Editing a minibinder against a Chlorovirus HNH nuclease domain-containing protein

The surface this binder covers is mostly beta strand, with a few loops at its edges, and it exposes a mix of hydrophobic, aromatic and polar side chains. It belongs to an HNH nuclease domain-containing protein from Chlorovirus, and the sequence here may be just one domain. The binder has 94 residues and meets the target mainly through its first two helices.

Target: MSELMYYFSNGDFQTFEQYAINSRGVIVHVQTGVIVSSHNICGYNMAVLSNNDGTQRVISVARAIASTFLEPPSKENVVEHIDQNTSNDRLDNIRWLGA

Starting binder: QEVDEKEFEKMEKSFNRLLSSVKPGQSDEAIVEVAYEAAIQLAAAKADAATARAFEESLSAKEVRKMLKKGMSKKEVIRIIIRRLLIFLKRAKQ

This is the structural model for those sequences.
Amino acid sequence: MSELMYYFSNGDFQTFEQYAINSRGVIVHVQTGVIVSSHNICGYNMAVLSNNDGTQRVISVARAIASTFLEPPSKENVVEHIDQNTSNDRLDNIRWLGA
Amino acid sequence: QEVDEKEFEKMEKSFNRLLSSVKPGQSDEAIVEVAYEAAIQLAAAKADAATARAFEESLSAKEVRKMLKKGMSKKEVIRIIIRRLLIFLKRAKQ
């Protein structure tokens, strides 16, 4: 489990100190151990995470894996699922893809 | 540009499931902001960063907040967000 880091497509970067993520895309709330629910939208797993100030943001599980475990992306990088199954959010199935 | 109504209804249901993860007691503005951010990220993920920027230029966060302040319900605003997203996703696929 690693502290969840997220590079938003608009250039924002944020650590989500309350959450950890593993190489299989399981997200937990660190203090409680509760697994965060994700929801598939158009083939992509998405989740709502809370900031320390109580405001909420949306992340894709795939991009959270890429942001946390891979090198920082360029502005044009998108996440690629190597097997073309966008629901298969594992680190070994995820890479940054250039524009 | 017409939106496929079955695809729209499927996406609306998916957005509603995601929005059920928002903390109870959040304002309509906060809920709509989550929906808008989901649309931006889906455009980037399913198409590319340029499509997400084009979507944002077409329907800005300020315009979305203004719709609520003028009396539109959050449901109506979310449906507008989803419809616009589907247009851009269809265009990127061509």

All structures and outcomes below are computed predictions, with no experimental check. Each round edits the parent, meaning the best design so far, and edits always refer to binder positions.

Round 1 is L18E. Binder Leu18, on helix 1, rests against target His39, Ile41, Met46, Ala47 and Val48. The resulting design is predicted to bind far more loosely than the parent. The pose shifts, and Glu18 keeps only Ile41 from that patch while hydrogen bonding to the target's Cys42 backbone. The likely problem is the cost of burying a charge among hydrophobic side chains.

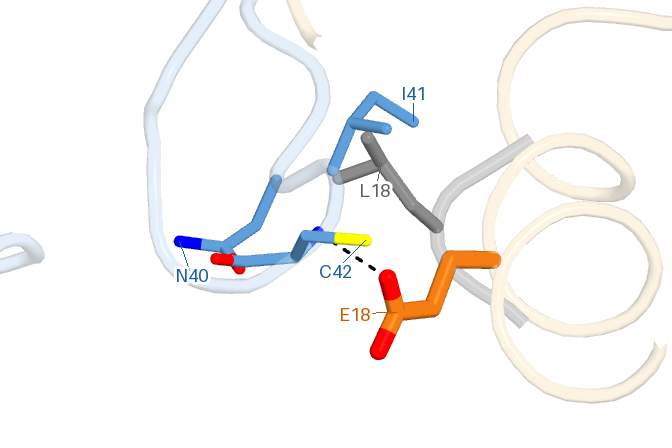
L18E near target Asn40, Ile41 and Cys42, with the old binder laid onto the new pose, the old side chain gray, the new one orange and target residues blue. Dashes in these pictures mark polar contacts in a single prediction; the text counts only contacts that most of the models share.

Round 2 is V34R/E37K, on helix 2. Binder Val34 touches target Val58, while Glu37 forms a salt bridge with target Arg57 and a hydrogen bond to the Val58 backbone. Introduced into this binder, the pair is a large setback for predicted binding. No reliable pose emerges, so there are no new contacts to read. Positive charges near Arg57 could be repelled, but neither edit can be blamed individually.

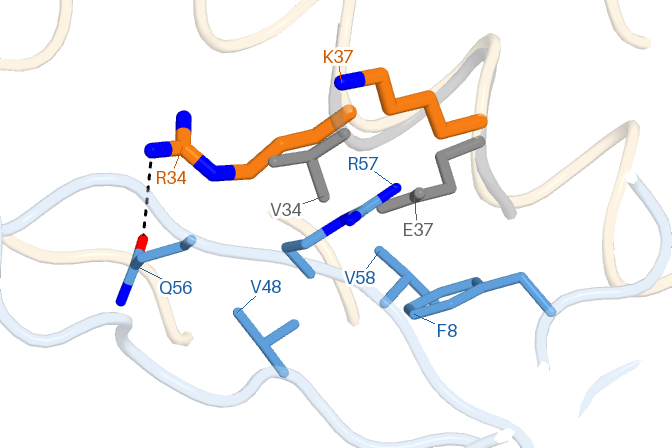
V34R/E37K with target Phe8, Val48, Gln56, Arg57 and Val58.

Round 3 is A49F, on helix 3, where the alanine only grazes target Lys75 and Val78. Against the target, the variant is predicted to perform on par with the parent. Phe49 reaches target Ser9, Glu76 and Val78, but covering these peripheral loops seems to be worth little.

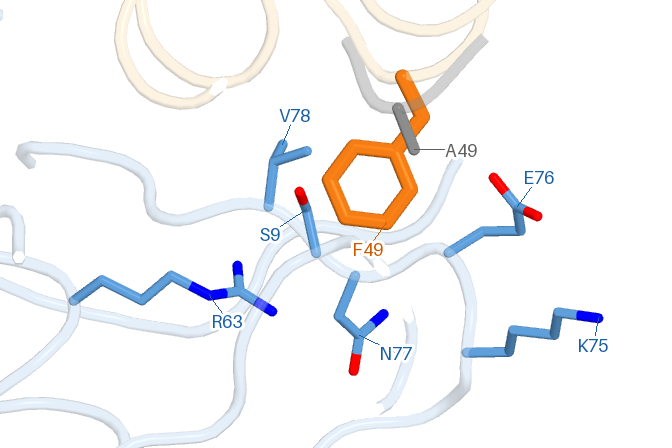
A49F with target Ser9, Arg63 and Lys75 through Val78.

Round 4 is F15H, replacing a helix 1 phenylalanine that leans on target Ile41. The resulting binder is modelled as about as tight as the parent. His15 hardly reaches Ile41, while binder Leu18 picks up target Val58. The phenylalanine contact is probably dispensable.

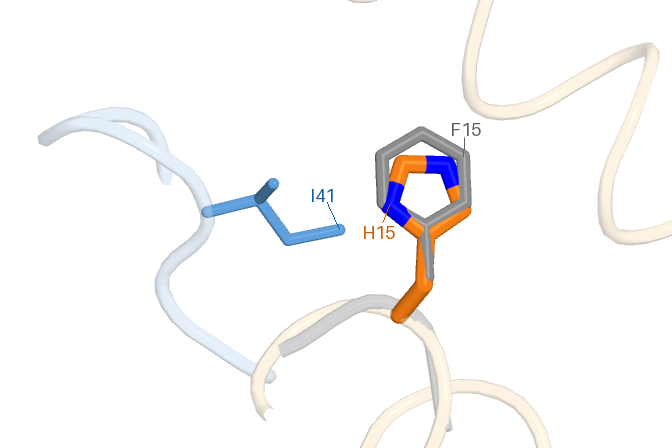
F15H beside target Ile41.

Round 5 is Q41M. Binder Gln41, on helix 2, hydrogen bonds to target Tyr6 and the Val58 backbone. In this binder, the edit is a setback for predicted binding. Met41 lies against target Tyr6, Phe8, Val58 and Ile59 but loses those hydrogen bonds. This spot appears to need polar interactions that extra packing cannot replace.

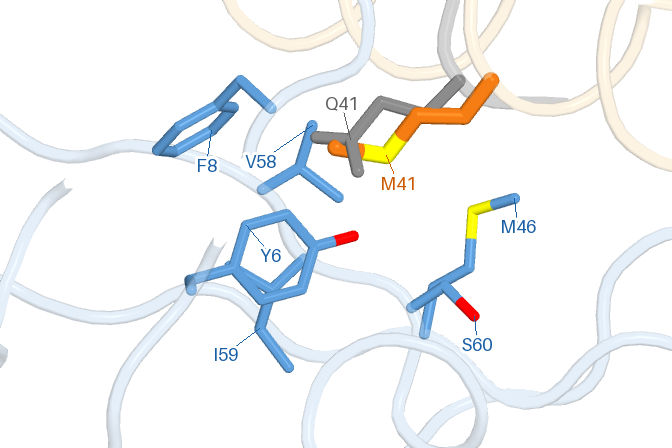
Q41M among target Tyr6, Phe8, Val58 and Ile59.

Round 6 is S21T/A49L. Binder Ser21, on helix 1, brushes target His39, Val48 and Gln56, and Ala49 skims target Lys75 and Val78. The variant is expected to perform much like the parent. Thr21 settles against target His39, and Leu49 against target Glu76 and Val78. Again, added bulk at the rim seems to buy little.

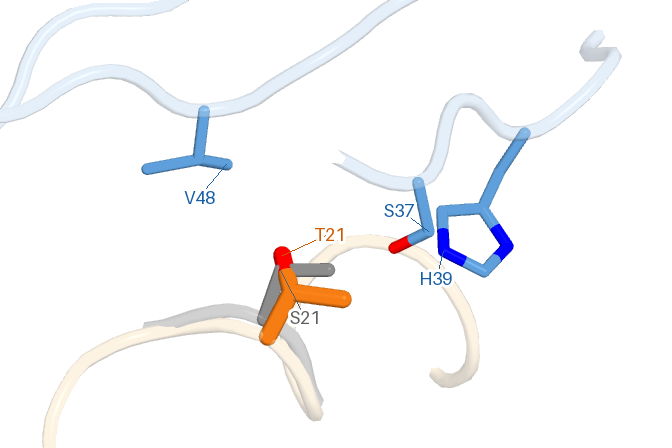
S21T with target Ser37, His39 and Val48.

Round 7 is I40V, trimming a helix 2 residue in marginal contact with target Ser9. The result is predicted to bind about as tightly as the parent. Val40 has no consistent target contact, and there was presumably little to lose.

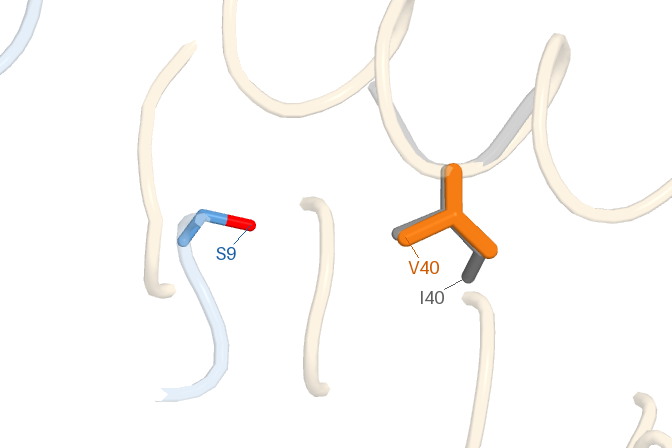
I40V near target Ser9.

Round 8 is L18R, returning to the leucine seated among target His39, Ile41, Met46, Ala47 and Val48. Introduced here, arginine is a major setback for computed binding. Arg18 retains His39 and Ile41 and hydrogen bonds to the target's Asn40 backbone, but leaves the rest of the patch. A positive charge apparently suits this site as poorly as a negative one.

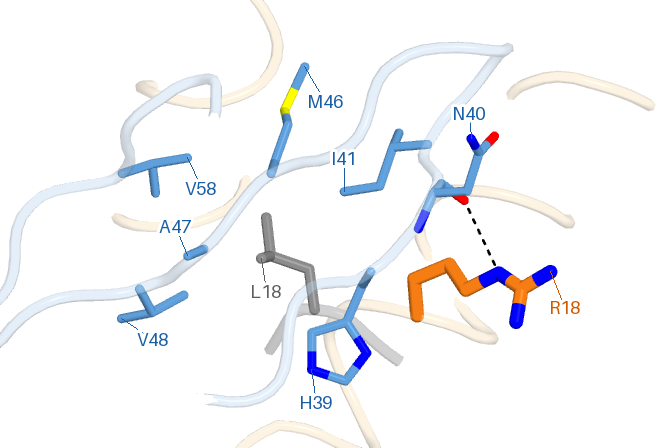
L18R with target His39, Asn40, Ile41, Met46 and Val48.

Round 9 is L18K, replacing the same leucine on the same patch. Against the target, this variant is predicted to perform far worse than the parent. Lys18 lies along target His39, Asn40 and Ile41. Like glutamate and arginine, it gives up target Met46, Ala47 and Val48, and binder Lys23 loses target Gln56. This suggests that Leu18 is a hydrophobic anchor that also helps position the following loop.

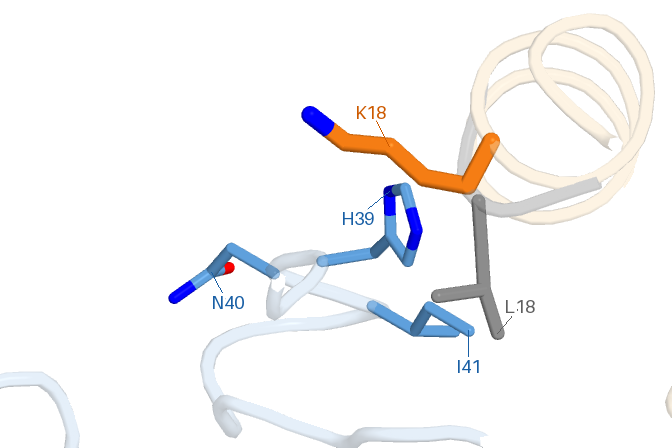
L18K with target His39, Asn40 and Ile41, the old binder laid onto the new pose.

Round 10 is E37Y, at the glutamate that pairs with target Arg57 and bonds to the Val58 backbone. The resulting binder is modelled as looser than the parent. Tyr37 makes neither interaction and only skims Val58, which binder Val34 also loses. The ring is probably too bulky to sit close to this strand.

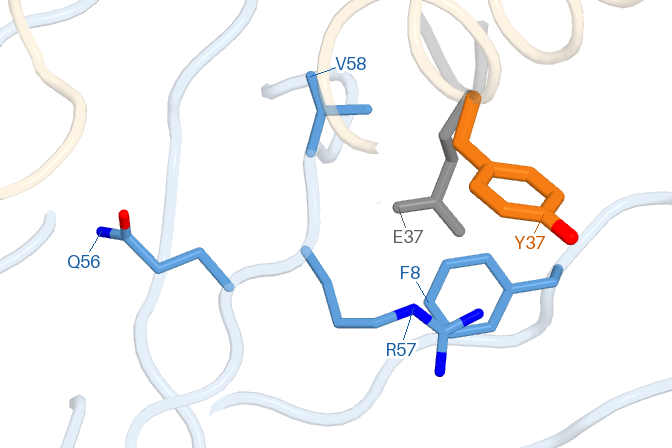
E37Y with target Phe8, Gln56, Arg57 and Val58.

Round 11 is Q41E, at the glutamine bonded to target Tyr6 and the Val58 backbone. Introduced into this binder, it is an improvement for predicted binding, and the variant becomes the parent. Glu41 keeps the Tyr6 hydrogen bond, trades the one to Val58 for bonds to the side chain and backbone of target Ser9, and touches target Phe8, as binder Glu37 now does too. Glutamate has nearly glutamine's shape but is a stronger hydrogen bond acceptor, which plausibly suits these hydroxyl groups.

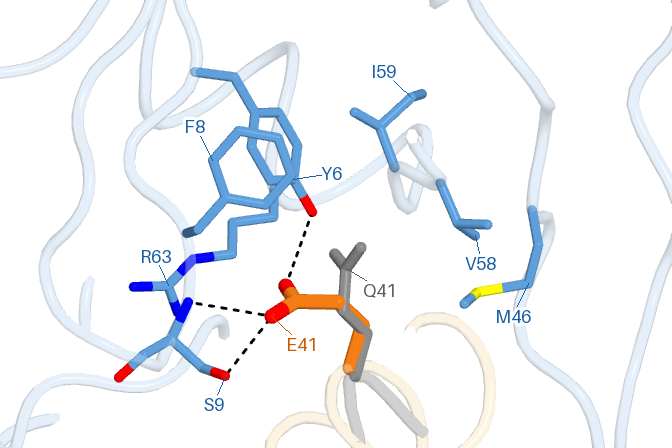
Q41E with target Tyr6, Phe8, Ser9 and Val58.

Round 12 is K23R, in the loop after helix 1. In the new parent, Lys23 lies against target Gly54 and Gln56, hydrogen bonding to the Gly54 backbone and, through its own backbone, to Gln56. The variant is predicted to perform on par with the parent, so it is not kept. Arg23 adds a hydrogen bond to target Ser50 but packs less against Gln56, perhaps an even trade.

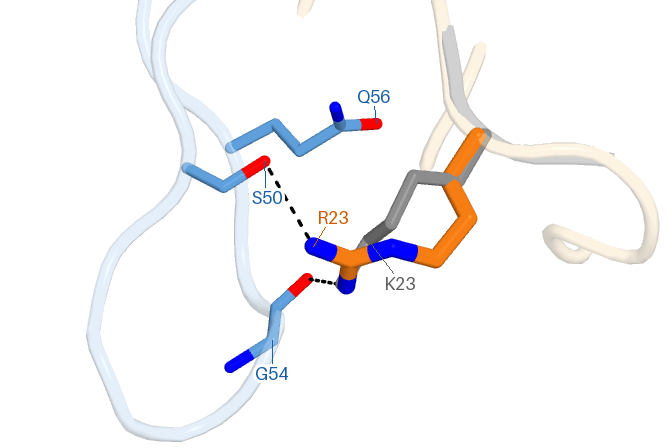
K23R with target Ser50, Gly54 and Gln56.

Round 13 is K23R/E37S. Binder Lys23 holds target Gly54 and Gln56, while Glu37 touches target Phe8, pairs with Arg57 and bonds to the Val58 backbone. The resulting binder is predicted to be tighter than the parent, and both edits are carried forward with Q41E. Arg23 bonds to target Ser50, Gly54 and Gln56. Ser37 loses the salt bridge but keeps the backbone hydrogen bond, and binder Val34 moves from target Val58 to Val48 and Gln56. Since K23R alone is neutral, E37S makes the difference here, though it may need Arg23 alongside. Unlike tyrosine, a small serine may let the helix settle while still satisfying the target backbone.

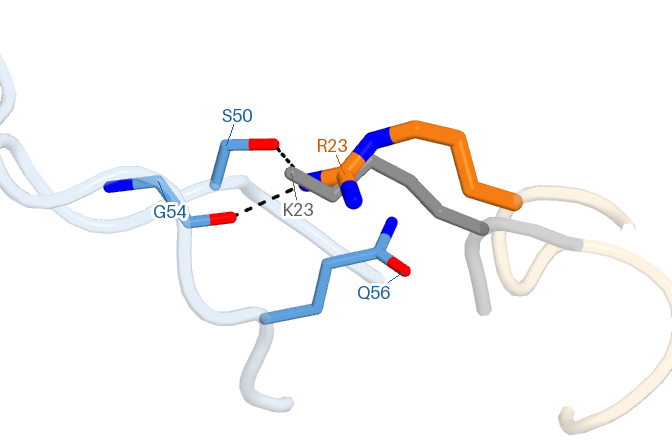
The K23R edit of K23R/E37S, with target Ser50, Gly54 and Gln56.

Round 14 is V22Y/V34T. Binder Val22, in the loop, lightly touches target Val48 and Gln56, and Val34 packs against both. Together, the edits are a large setback for predicted binding. Tyr22 only grazes Gln56, Thr34 keeps just Val48, and binder Arg23 loses its hydrogen bonds to target Ser50 and Gln56. A disturbed loop is a plausible cause, though this round cannot separate the edits.

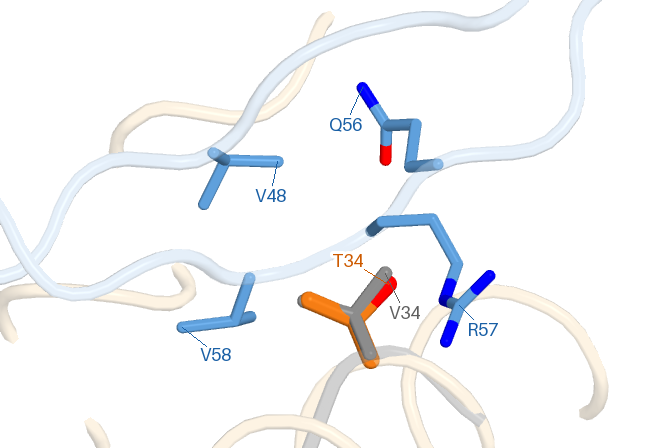
V34T with target Val48, Gln56, Arg57 and Val58.

Round 15 is V22Y alone, at the valine just within reach of target Val48 and Gln56. Against the target, it is expected to perform worse than the parent. Tyr22 now contacts both and hydrogen bonds to Gln56, but binder Leu18 loses target Met46 and Val58. The ring may gain its contacts by unseating the anchor. The drop is smaller than in round 14, suggesting that V34T adds harm in that pairing.

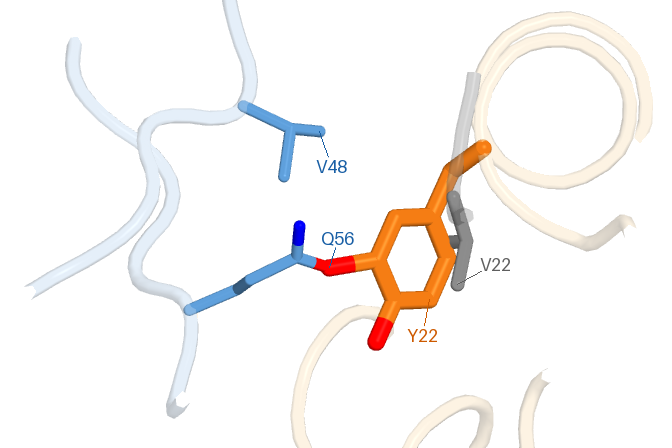
V22Y with target Val48 and Gln56.

Round 16 is K46A/A49P. Binder Lys46, on helix 2, rests on target Tyr44, and Ala49 now sits against target Ser9. The resulting binder is computed to be about as tight as the parent. Ala46 still meets Tyr44, and Pro49 touches target Ser9 and Asn77. Binder Arg53 gains hydrogen bonds to the target backbone while binder Ala45 loses its bond to Tyr44, so the changes may cancel.

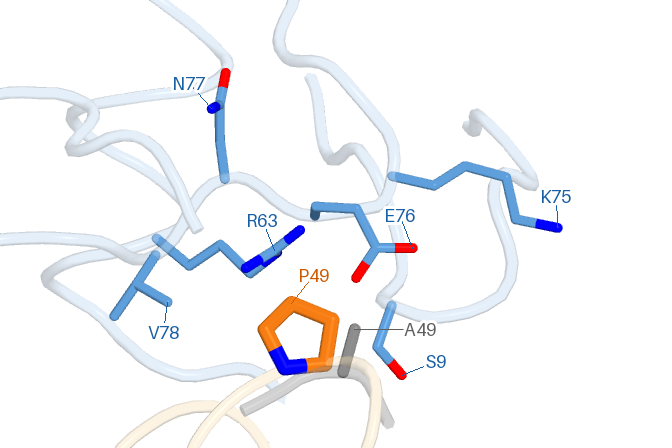
A49P with target Ser9, Arg63 and Lys75 through Val78.

Round 17 is K46M, at the same lysine on target Tyr44. Introduced into this binder, it is a neutral change for predicted binding. The methionine touches target Cys42 as well as Tyr44, while binder Leu42 loses Cys42. The lysine's charge appears unimportant.

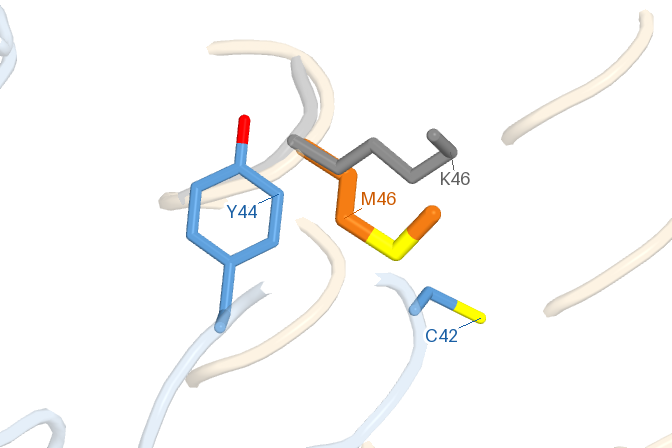
K46M with target Cys42 and Tyr44.

Round 18 is E41S/K46L. In this parent, Glu41 hydrogen bonds to target Tyr6, lies against target Met46, Val58 and Ile59, and forms a salt bridge with target Arg57. Binder Lys46 rests on target Tyr44. The variant is predicted to perform worse than the parent. Ser41 offers only a hydrogen bond to the Val58 backbone, and Leu46 touches target Cys42 and Tyr44. Given the tolerance at binder position 46, losing the glutamate is the likelier cause, although it is not isolated.

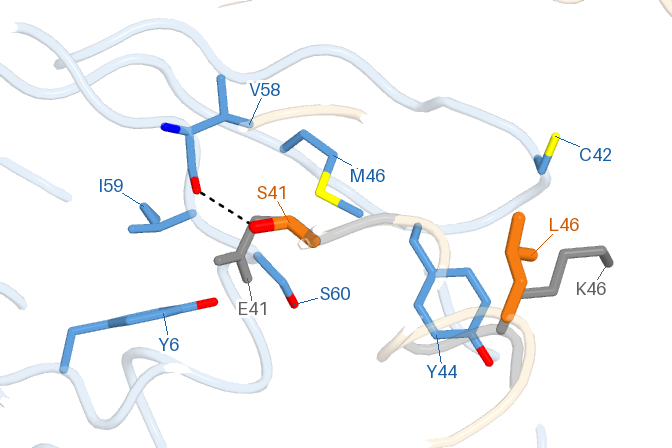
E41S/K46L with target Tyr6, Cys42, Tyr44 and Val58.

Round 19 is M11I/E41Y. Binder Met11, on helix 1, touches target Cys42, and Glu41 engages target Tyr6, Arg57 and their neighbours. The resulting binder is modelled as far looser than the parent. Ile11 keeps Cys42, while Tyr41 turns toward target Tyr44, Met46 and Arg63 and hydrogen bonds to target Ser60. Binder Val34 also loses target Val48 and Gln56. The ring probably disrupts both the polar network and the seating of helix 2, but M11I may contribute.

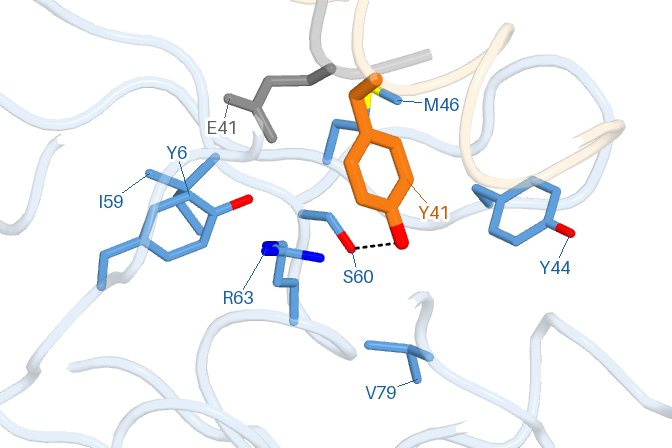
E41Y with target Tyr6, Tyr44, Met46, Ser60 and Arg63.

The best design overall is the one from round 13, carrying K23R/E37S/Q41E. It is predicted to bind better than the start, and its interface is modelled with confidence.

Final binder: QEVDEKEFEKMEKSFNRLLSSVRPGQSDEAIVEVAYSAAIELAAAKADAATARAFEESLSAKEVRKMLKKGMSKKEVIRIIIRRLLIFLKRAKQ

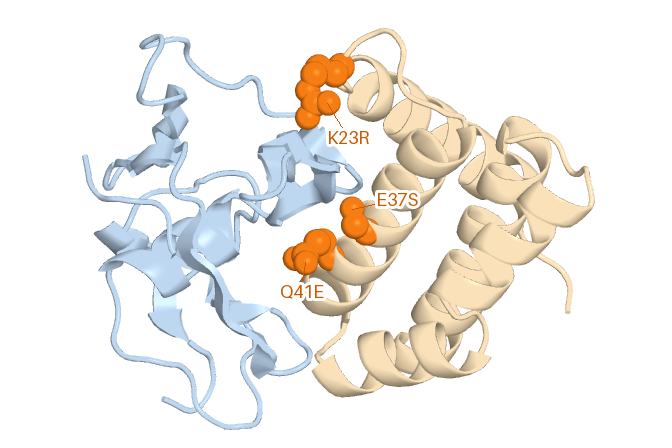
The whole final complex, with the target pale blue, the binder pale orange and the K23R/E37S/Q41E side chains as orange spheres.

For this target, the predictions favor a hydrophobic anchor combined with well-placed polar groups. Binder position 18 wants a nonpolar side chain such as leucine over target Ile41, Met46 and Val48. Position 41 does best with glutamate, which bonds to target Tyr6 and, in the final design, pairs with Arg57. Position 37 wants a hydrogen bond to the target's Val58 backbone, and serine serves well when Arg23 is present to engage target Ser50, Gly54 and Gln56. Valine remains the preferred choice among those tried at binder positions 22 and 34.

The predictions disfavor a charge of either sign at binder position 18, tyrosine at 22 or 37, methionine at 41, and the paired edits that remove Glu41 or put positive charges at 34 and 37. Binder positions 15, 21, 40, 46 and 49 tolerate the edits tried, but added contacts there bring no predicted gain in binding.